Side-chain edits to an antibody Fv against a thioredoxin family protein

The site on this thioredoxin family protein from Pseudomonadota sets an acidic helix beside a glycine-rich loop and exposed hydrophobic side chains. A binder must cover the nonpolar surface while replacing the hydrogen bonds that neighboring polar groups lose when water is excluded. Every structure and binding outcome described here is computed, not measured.

Target sequence: MASRLRLYTRKGCGLCDEMLAQAEPVAQRFGLTIDTVDIDADADLRDRYNTLIPVLVLDRTEVCHHFFDQAALERALTGMSTHG

Starting Fv: VH: QVQLVQSGGEVKKPGASVKVSCKASGYNIDVLLISWVRQAPGQGLEWMGWILLNNGRTNYEQKFQGRVTMTTDTSTGTAYMELRSLTSDDTAVYYCARDAGYDGSSYYYYGMGVWGQGTTVTVSS VL: DIQLTQSPDSLAVSLGERATINCKSSQSLTGRLSKISYLAWYQQKPGQPPKLLIYWASDRASGVPDRFSGSGSGTDFTLTISSLQAEDVAVYYCQQFQGYKWTFGGGTKVDIK

Folding the sequences together gives this model.
């Protein structure tokens, strides 16, 4: 039903804070909020993402990691609206 | 034990280019990000940009955009900074630096805690 | 771009007295998620590379003496040397590392007098 935009993060991650700050206004234009997920709360998430954070994911597909990619997010969100 | 070892000082003429190397030495070279900082004689520190060693992605300070190229050689753990079209205003000590607190689980955490020894570049006619 | 303004440009402090250095940012350095201030302080002695003293505005780097402390948040930050020692004669820089482009303050020279 509703698509989910998630940001995989860690406490004290400056790049994570920056990605969230840049992604939020873009997500808002498409009516979405960003759910943050602390990878240190789950050993499997830590193993998977420890060297990749921040990772922005729409549903099950990575949008970008380390650095925010506005064009990639806009393309992903525009493609989502065709199923609306 | 992990140190950043830079190439030796250079004297250049205006209009030339300089390429400075920065090699992580020691047995643990799992470094994500190298920042380049310069300091002209009697002046403060000036951030030039950084490069991610694992994929070569860069971000440059606007002042240097178009004149600087940062690259990596992942096989040797070496970062390079090339500055083109030199003028006398480019006379400075050039430093590379990385995060202080890397423990294999975080890439970008504490600020610049490990610095190279500096490379003096002198641009004179 | 985020600008950092340090004050004063220089100060002279008697041995054993308190030295106070200010750094003002043109924008908040507070992380949106973490609430951490992404500001560091460095010490640089003549002929040496800078040395990290403080990160996250107030946390001392490993091996830094207790007389060094950082405080502040948002846009206003302070480095304090509670009892100045002879080896503390240096230039001190603040540096922001929020986002993708970083900047240094102009520096503050500390001397003993």
């Amino acid at each position: 039903m509703a698509s989910r935009l998630r940001l995989y993060t860690r406490k004290g991650c400056g790049l994570c804070d920056e990605m969230l700050a840049q992604a939020e206004p873009v997500a808002q234009r498409f009516g979405l909020t960003i759910d943050t997920v602390d990878i240190d709360a789950d050993a499997d998430l830590r193993d998977r993402y420890n060297t990749l954070i921040p990772v922005l994911v729409l549903d099950r597909t990575e949008v970008c990691h380390h650095f925010f990619d506005q064009a990639a997010l806009e393309r992903a969100l525009t493609g989502m609206s065709t199923h609306g | 034990q992990v140190q950043l070892v830079q190439s030796g000082g250079e004297v250049k003429k205006p209009g030339a280019s300089v390429k400075v190397s920065c090699k992580a030495s020691g047995y643990n070279i799992d470094v994500l990000l190298i920042s380049w900082v310069r300091q002209a004689p009697g002046q403060g520190l000036e951030w030039m940009g950084w490069i991610l060693l694992n994929n070569g992605r860069t971000n440059y300070e606007q002042k240097f955009q178009g004149r600087v190229t940062m690259t990596t050689d992942t096989s040797t753990g070496t970062a390079y900074m090339e500055l083109r079209s030199l003028t006398s205003d480019d006379t400075a000590v050039y430093y590379c630096a990385r995060d202080a607190g890397y423990d294999g689980s975080s890439y970008y955490y504490y600020g610049m805690g490990v610095w190279g020894q500096g490379t003096t570049v002198t641009v004179s006619s | 771009d985020i600008q950092l303004t340090q004050s004063p440009d220089s100060l002279a402090v008697s041995l054993g007295e308190r030295a106070t250095i200010n750094c003002k940012s043109s924008q908040s350095l507070t992380g949106r998620l973490s609430k951490i201030s992404y500001l560091a302080w460095y010490q640089q002695k003549p002929g040496q590379p800078p040395k990290l003293l403080i990160y996250w505005a107030s946390d001392r780097a490993s091996g830094v003496p207790d007389r060094f402390s950082g405080s502040g948040s948002g846009t206003d930050f302070t480095l304090t040397i509670s009892s100045l020692q002879a080896e503390d004669v240096a230039v001190y820089y603040c540096q922001q590392f929020q986002g993708y482009k970083w900047t240094f303050g102009g520096g503050t020279k500390v001397d003993i007098k």

Binder residues carry H: for the heavy chain or L: for the light chain, and residues without a prefix belong to the target. Numbering is sequential along each chain. Each step edits the best design so far, initially the starting Fv, and is compared with it.

1. L:Gly31Arg/L:Ser34Lys alters CDR-L1, where L:Gly31 grazes Asp17 and L:Ser34 hydrogen-bonds to it. Computed binding goes down, and the starting design stays. The variant has no reliable pose. Positive charge might seem to suit an acidic helix, but a long lysine may be unable to reproduce serine's close hydrogen bonding.

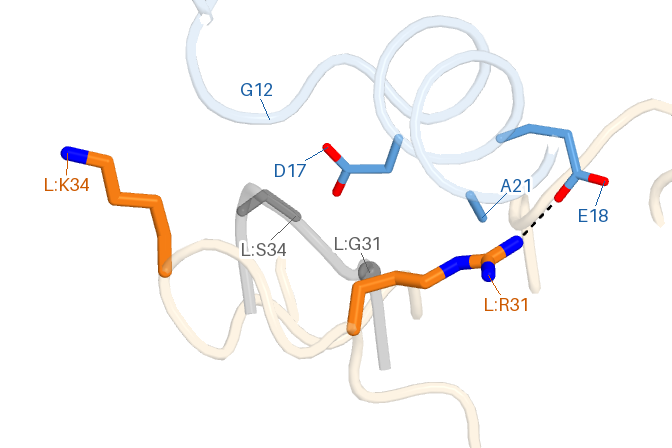
L:Gly31Arg/L:Ser34Lys near Asp17 and Glu18, with old side chains gray, new ones orange and target residues blue. Dashes in these pictures mark polar contacts in a single prediction; the text counts only contacts that most of the models share.

2. H:Tyr108Asn/H:Tyr109Asp replaces two CDR-H3 aromatics, the first without a steady contact and the second resting on Gly12. Predicted binding is essentially unchanged, and neither edit is kept. H:Asp109 only skims Gly12, Cys13 and Gly14, while H:Tyr107 picks up Leu15 and His66, perhaps in compensation.

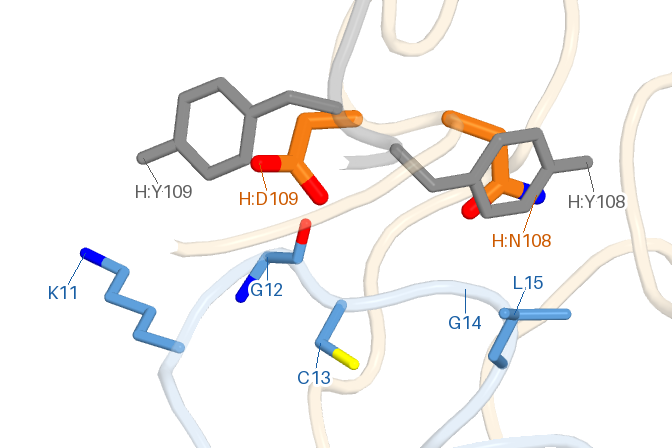
H:Tyr108Asn/H:Tyr109Asp beside the target stretch from Lys11 to Leu15.

3. H:Ser106Thr/L:Gly31Lys changes residues in marginal contact with Arg10 and Asp17, respectively. The predicted gain is large, and both edits are carried forward. H:Thr106 hydrogen-bonds to Arg10 and packs against it and Cys13, while L:Lys31 lies along Asp17 and forms a salt bridge with Glu18. The pose shifts: H:Tyr107 gains backbone hydrogen bonding to Gly14 and packing on Leu15, as CDR-L1 loses its Ala21 contact and a backbone bond to Asp17. Either the added methyl or the complementary charge could drive the gain.

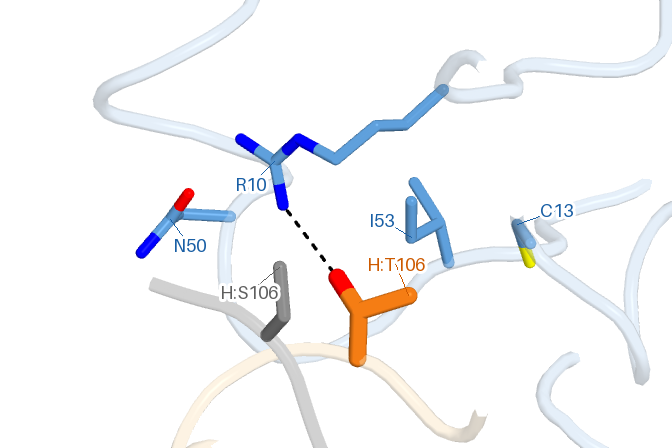
H:Ser106Thr with Arg10, Cys13, Asn50 and Ile53.

4. H:Thr106Trp/L:Leu33Asn replaces the threonine at Arg10 and Cys13 and a CDR-L1 leucine lying against Thr9, Leu20 and Thr36. Computed binding falls sharply, and the pair is dropped. No dependable pose emerges. The indole may be too bulky for its niche, and an amide is probably a poor partner for Leu20.

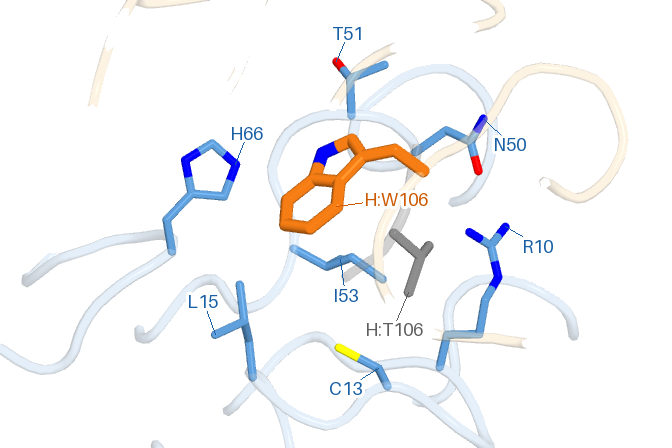
H:Thr106Trp among Arg10, Cys13, Leu15 and His66.

5. L:Leu33Tyr/L:Asp59Thr changes the same leucine and a CDR-L2 aspartate with no steady target contact. The result is a predicted loss, so the step 3 design stands. L:Tyr33 retains Leu20 and Thr36 but not Thr9, L:Thr59 stays off the target, and L:Phe97 loses its contact with Glu18. The lost packing may matter, but neither edit can be singled out.

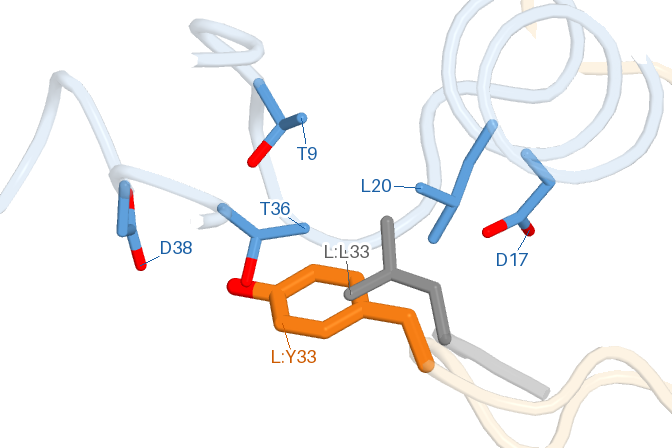
L:Leu33Tyr near Thr9, Leu20 and Thr36.

6. H:Arg57Leu/L:Leu33Lys edits a CDR-H2 arginine lying against Phe67 and, again, the leucine at Leu20. A large predicted loss follows, and both are discarded. H:Leu57 still meets Phe67, but L:Lys33 only brushes Leu20, Glu24 and Thr36. The pose moves, breaking CDR-H3 contacts with Asn50, Cys13 and Gly14. A charge on the Leu20 patch is a plausible cause.

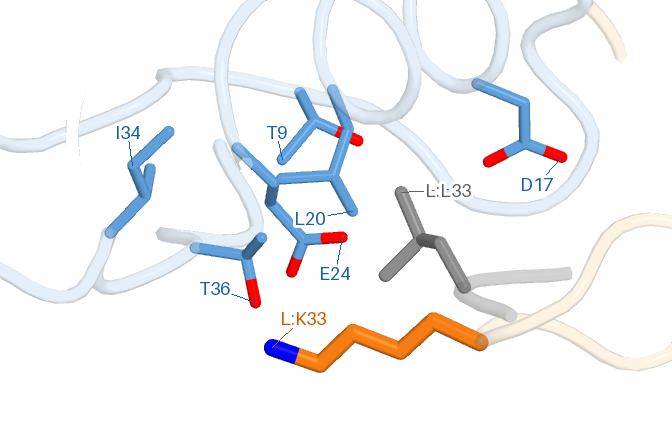
L:Leu33Lys near Leu20, Glu24 and Thr36.

7. L:Lys31Gly/L:Tyr100Leu removes the lysine paired with Glu18 and a CDR-L3 tyrosine that touches Leu15, Glu18, Phe67 and Phe68 and hydrogen-bonds to the Phe68 backbone. Computed binding goes down steeply, and the edits are rejected. The complex cannot be modelled with confidence. Glycine offers no salt bridge and leucine no hydroxyl, so both losses could contribute.

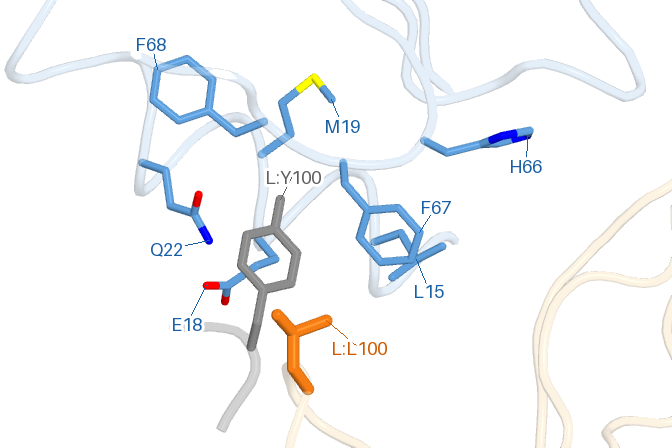
L:Tyr100Leu among Leu15, Glu18, Phe67 and Phe68.

8. H:Val31Asn/L:Leu33Tyr pairs a CDR-H1 position lacking steady contacts with the leucine at Thr9, Leu20 and Thr36. Computed binding goes up, making this the best design so far. H:Asn31 remains off the target, while L:Tyr33 packs against Leu20 and Thr36 and hydrogen-bonds to the latter. That bond, absent in step 5, may help, but the same tyrosine has now accompanied both a loss and a gain, so the partner edits may matter.

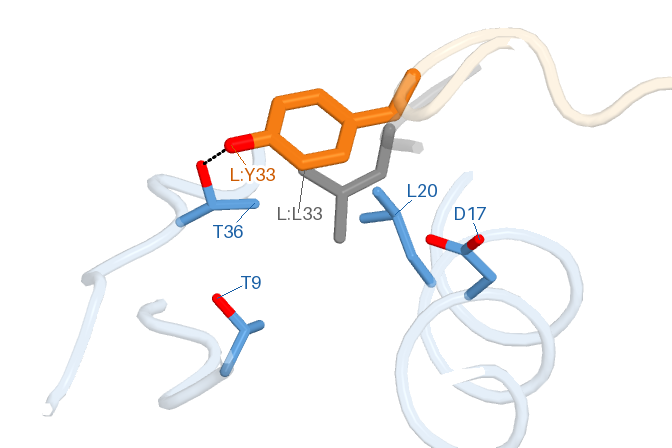
L:Leu33Tyr with Thr9, Asp17, Leu20 and Thr36.

9. H:Thr106Ser/L:Tyr100Arg trims the threonine at Arg10 and Cys13 and replaces the tyrosine at Leu15, Phe67 and Phe68, which here also reaches Gln22. The predicted loss is large, and the step 8 design remains. No credible pose is found. Arginine may fit poorly in this mostly hydrophobic site, although the serine could share the blame.

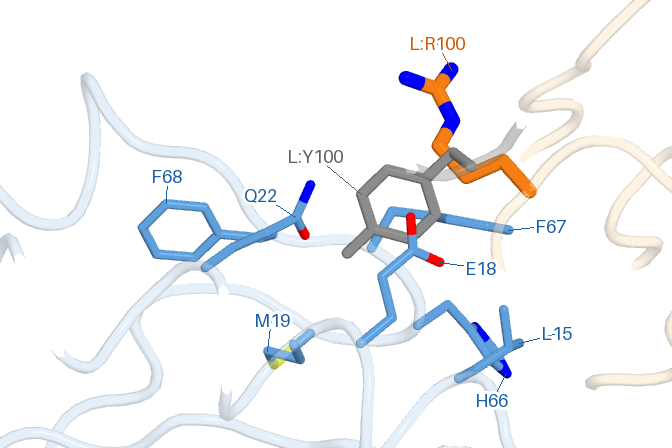
L:Tyr100Arg among Leu15, Gln22, Phe67 and Phe68.

10. H:Tyr109Leu changes a ring that, in the present pose, lies against Gly14 and Leu15. This brings a predicted gain and is carried forward. Leucine touches the same residues, so the contacts alone do not explain the improvement. A smaller aliphatic side chain may fit this nonpolar surface more comfortably.

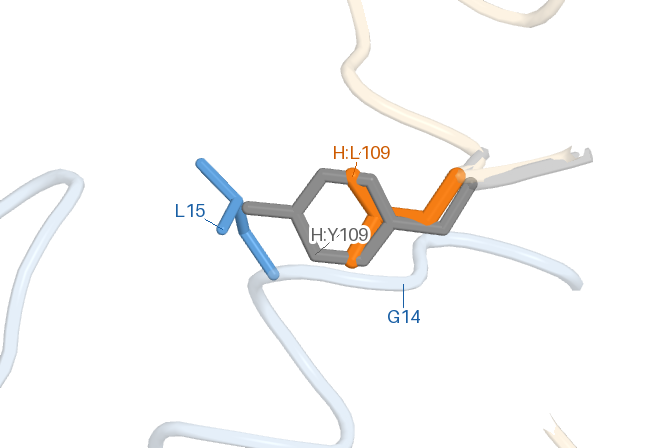
H:Tyr109Leu against Gly14 and Leu15.

11. H:Leu109Asp puts a carboxylate in place of that leucine at Gly14 and Leu15. Computed binding drops heavily, and leucine stays. The pose becomes uncertain, probably because burying a charge against Leu15 is costly. Aspartate was tolerated in step 2, but that variant preceded the pose shift, when this position faced Gly12.

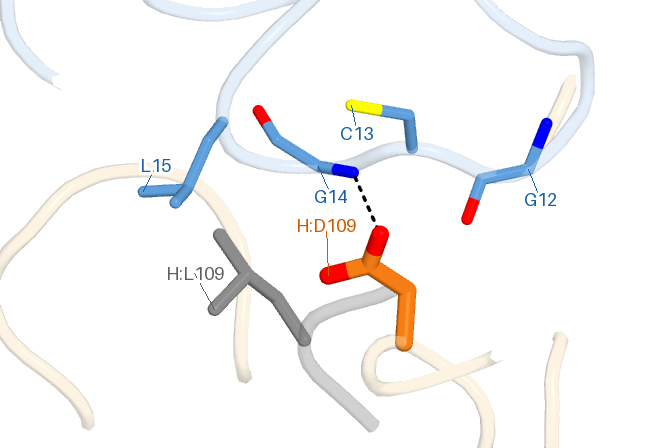
H:Leu109Asp near Gly12, Cys13, Gly14 and Leu15.

12. L:Arg32Tyr/L:Tyr100Ile replaces the CDR-L1 arginine paired with Glu24 and the tyrosine bonded to Phe68. The pair gives a large predicted loss and is set aside. L:Tyr32 finds no steady partner. L:Ile100 keeps Glu18 and Phe67 but loses Leu15, Phe68 and the hydrogen bond, presumably for lack of reach and a hydroxyl. L:Phe97 also leaves Glu18, and new contacts at Gly12 and Gly14 appear not to compensate.

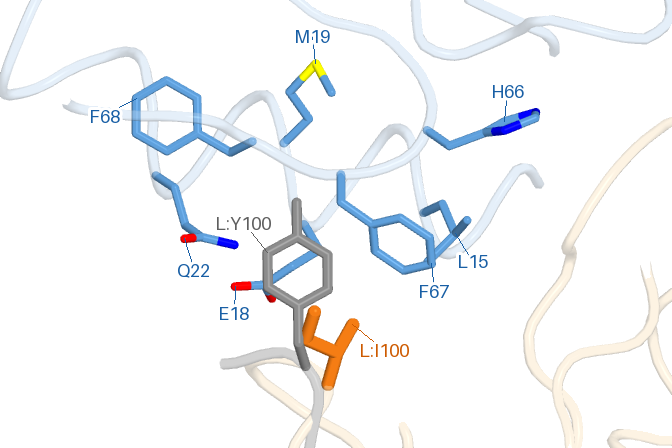
L:Tyr100Ile with Leu15, Glu18, Phe67 and Phe68.

13. L:Arg32Asn changes only the arginine paired with Glu24. Computed binding holds level, and the edit is not adopted. L:Asn32 makes no lasting contact, while L:Ile36 gains one with Gly12. The salt bridge thus seems dispensable, perhaps because it is solvent-exposed, which points to L:Tyr100Ile as the likelier cause of the step 12 loss.

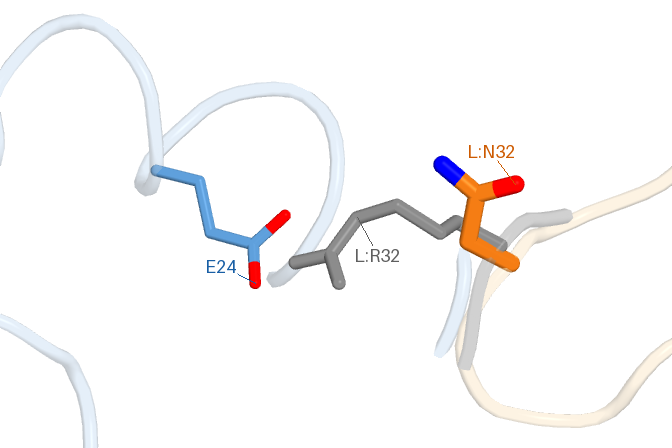
L:Arg32Asn near Glu24.

14. H:Trp50Phe/L:Ile36Asn edits a CDR-H2 tryptophan against Phe67 and a CDR-L1 isoleucine that grazes Gly12 and Asp17. There is no clear predicted change, and the step 10 design stands. Both replacements keep the earlier contacts, suggesting that a smaller ring suffices at Phe67 and that L:Ile36 is peripheral.

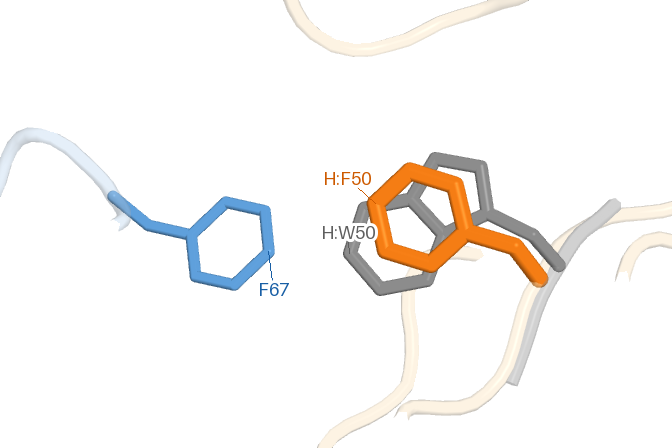
H:Trp50Phe against Phe67.

15. H:Gly104His adds a side chain to a CDR-H3 glycine in faint contact with Thr51. Computed binding goes down sharply, so glycine is retained. The variant adopts no well-defined pose. The loop may need glycine's backbone freedom, or there may be no room for a ring.

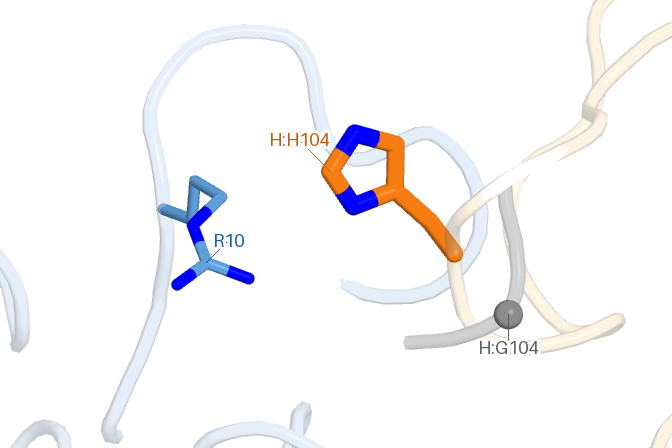
H:Gly104His laid onto the earlier design's pose, near Arg10.

16. H:Gly104Leu/H:Tyr107His changes that glycine and a tyrosine that packs against Leu15 and His66 while its backbone hydrogen-bonds to Gly14 and Leu15. Another large predicted loss results, and neither edit survives. Again the binder cannot be placed reliably. Step 15 suggests that replacing the glycine could suffice, leaving the effect of H:Tyr107His unknown.

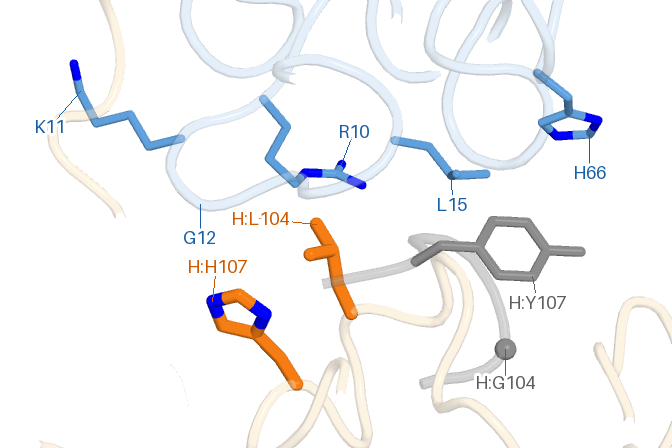
H:Gly104Leu/H:Tyr107His laid onto the earlier design's pose, near Arg10, Leu15 and His66.

17. H:Arg57Tyr/L:Gln98His replaces the arginine at Phe67 and a CDR-L3 glutamine at the fringe of Glu18. Predicted binding stays about the same, and the edits are not kept. Both contacts persist, so Phe67 probably needs a surface to lie against more than it needs arginine's charge.

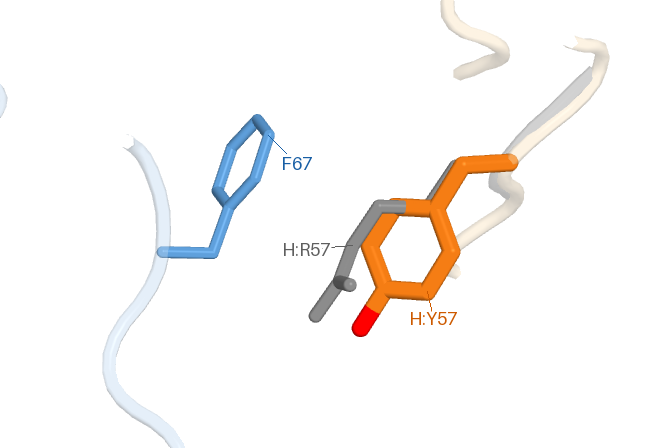
H:Arg57Tyr against Phe67.

18. H:Thr106Ser/L:Tyr33Leu reverts the threonine at Arg10 and Cys13 and the tyrosine at Leu20 and Thr36. Computed binding shows no real change, and the best design so far stays. H:Ser106 keeps the Arg10 hydrogen bond without the packing, and L:Leu33 keeps only Leu20. The lost contacts therefore seem inessential here, which suggests that L:Tyr100Arg drove the loss in step 9 and that L:Gly31Lys mattered in step 3.

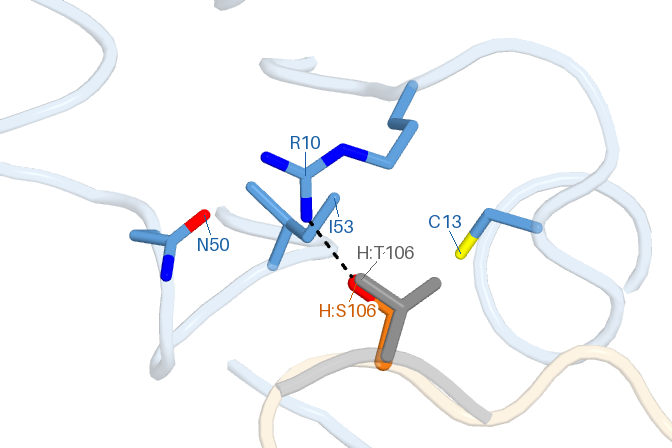
H:Thr106Ser with Arg10, Cys13, Asn50 and Ile53.

The best design overall comes from step 10 and carries H:Val31Asn/H:Ser106Thr/H:Tyr109Leu/L:Gly31Lys/L:Leu33Tyr. It shows a large predicted gain over the start, with a confidently modelled interface.

Final Fv: VH: QVQLVQSGGEVKKPGASVKVSCKASGYNIDNLLISWVRQAPGQGLEWMGWILLNNGRTNYEQKFQGRVTMTTDTSTGTAYMELRSLTSDDTAVYYCARDAGYDGSTYYLYGMGVWGQGTTVTVSS VL: DIQLTQSPDSLAVSLGERATINCKSSQSLTKRYSKISYLAWYQQKPGQPPKLLIYWASDRASGVPDRFSGSGSGTDFTLTISSLQAEDVAVYYCQQFQGYKWTFGGGTKVDIK

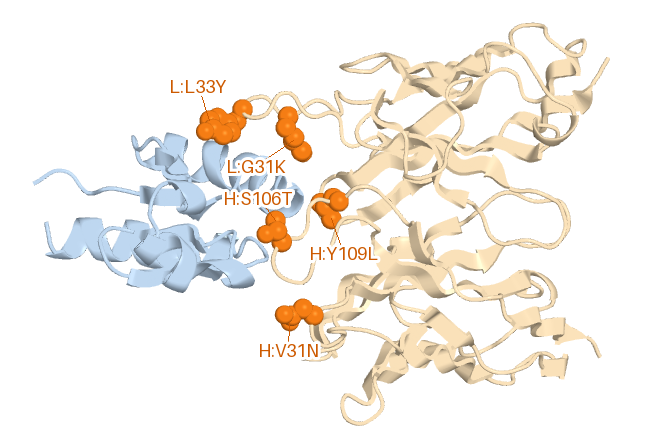
The final complex, with the target pale blue, the binder pale orange and side chains that differ from the start as orange spheres.

The predictions favor nonpolar cover for Leu15 and Phe67, surrounded by well-placed polar partners. L:Tyr100 appears central, with its ring among Leu15, Phe67 and Phe68 and a hydrogen bond to the Phe68 backbone; every variant replacing it shows a large predicted loss, though each carries a second edit. In CDR-H3, the models favor H:Gly104, a small hydroxyl residue at H:106 for Arg10, the H:Tyr107 backbone against Gly14 and Leu15, and leucine at H:109. On the acidic helix, they favor L:Lys31 at Glu18, with L:Ser34 and L:Tyr38 hydrogen-bonding to Asp17. Leu20 accepts leucine or tyrosine at L:33, and H:50, H:57, L:32, L:36 and L:98 tolerate some change.

The clearest things to avoid, by these predictions, are a bulky side chain at H:104 and a carboxylate against Leu15 at H:109. Paired edits also argue against tryptophan at H:106, asparagine or lysine at L:33, and adding positive charge to CDR-L1 at the expense of L:Ser34.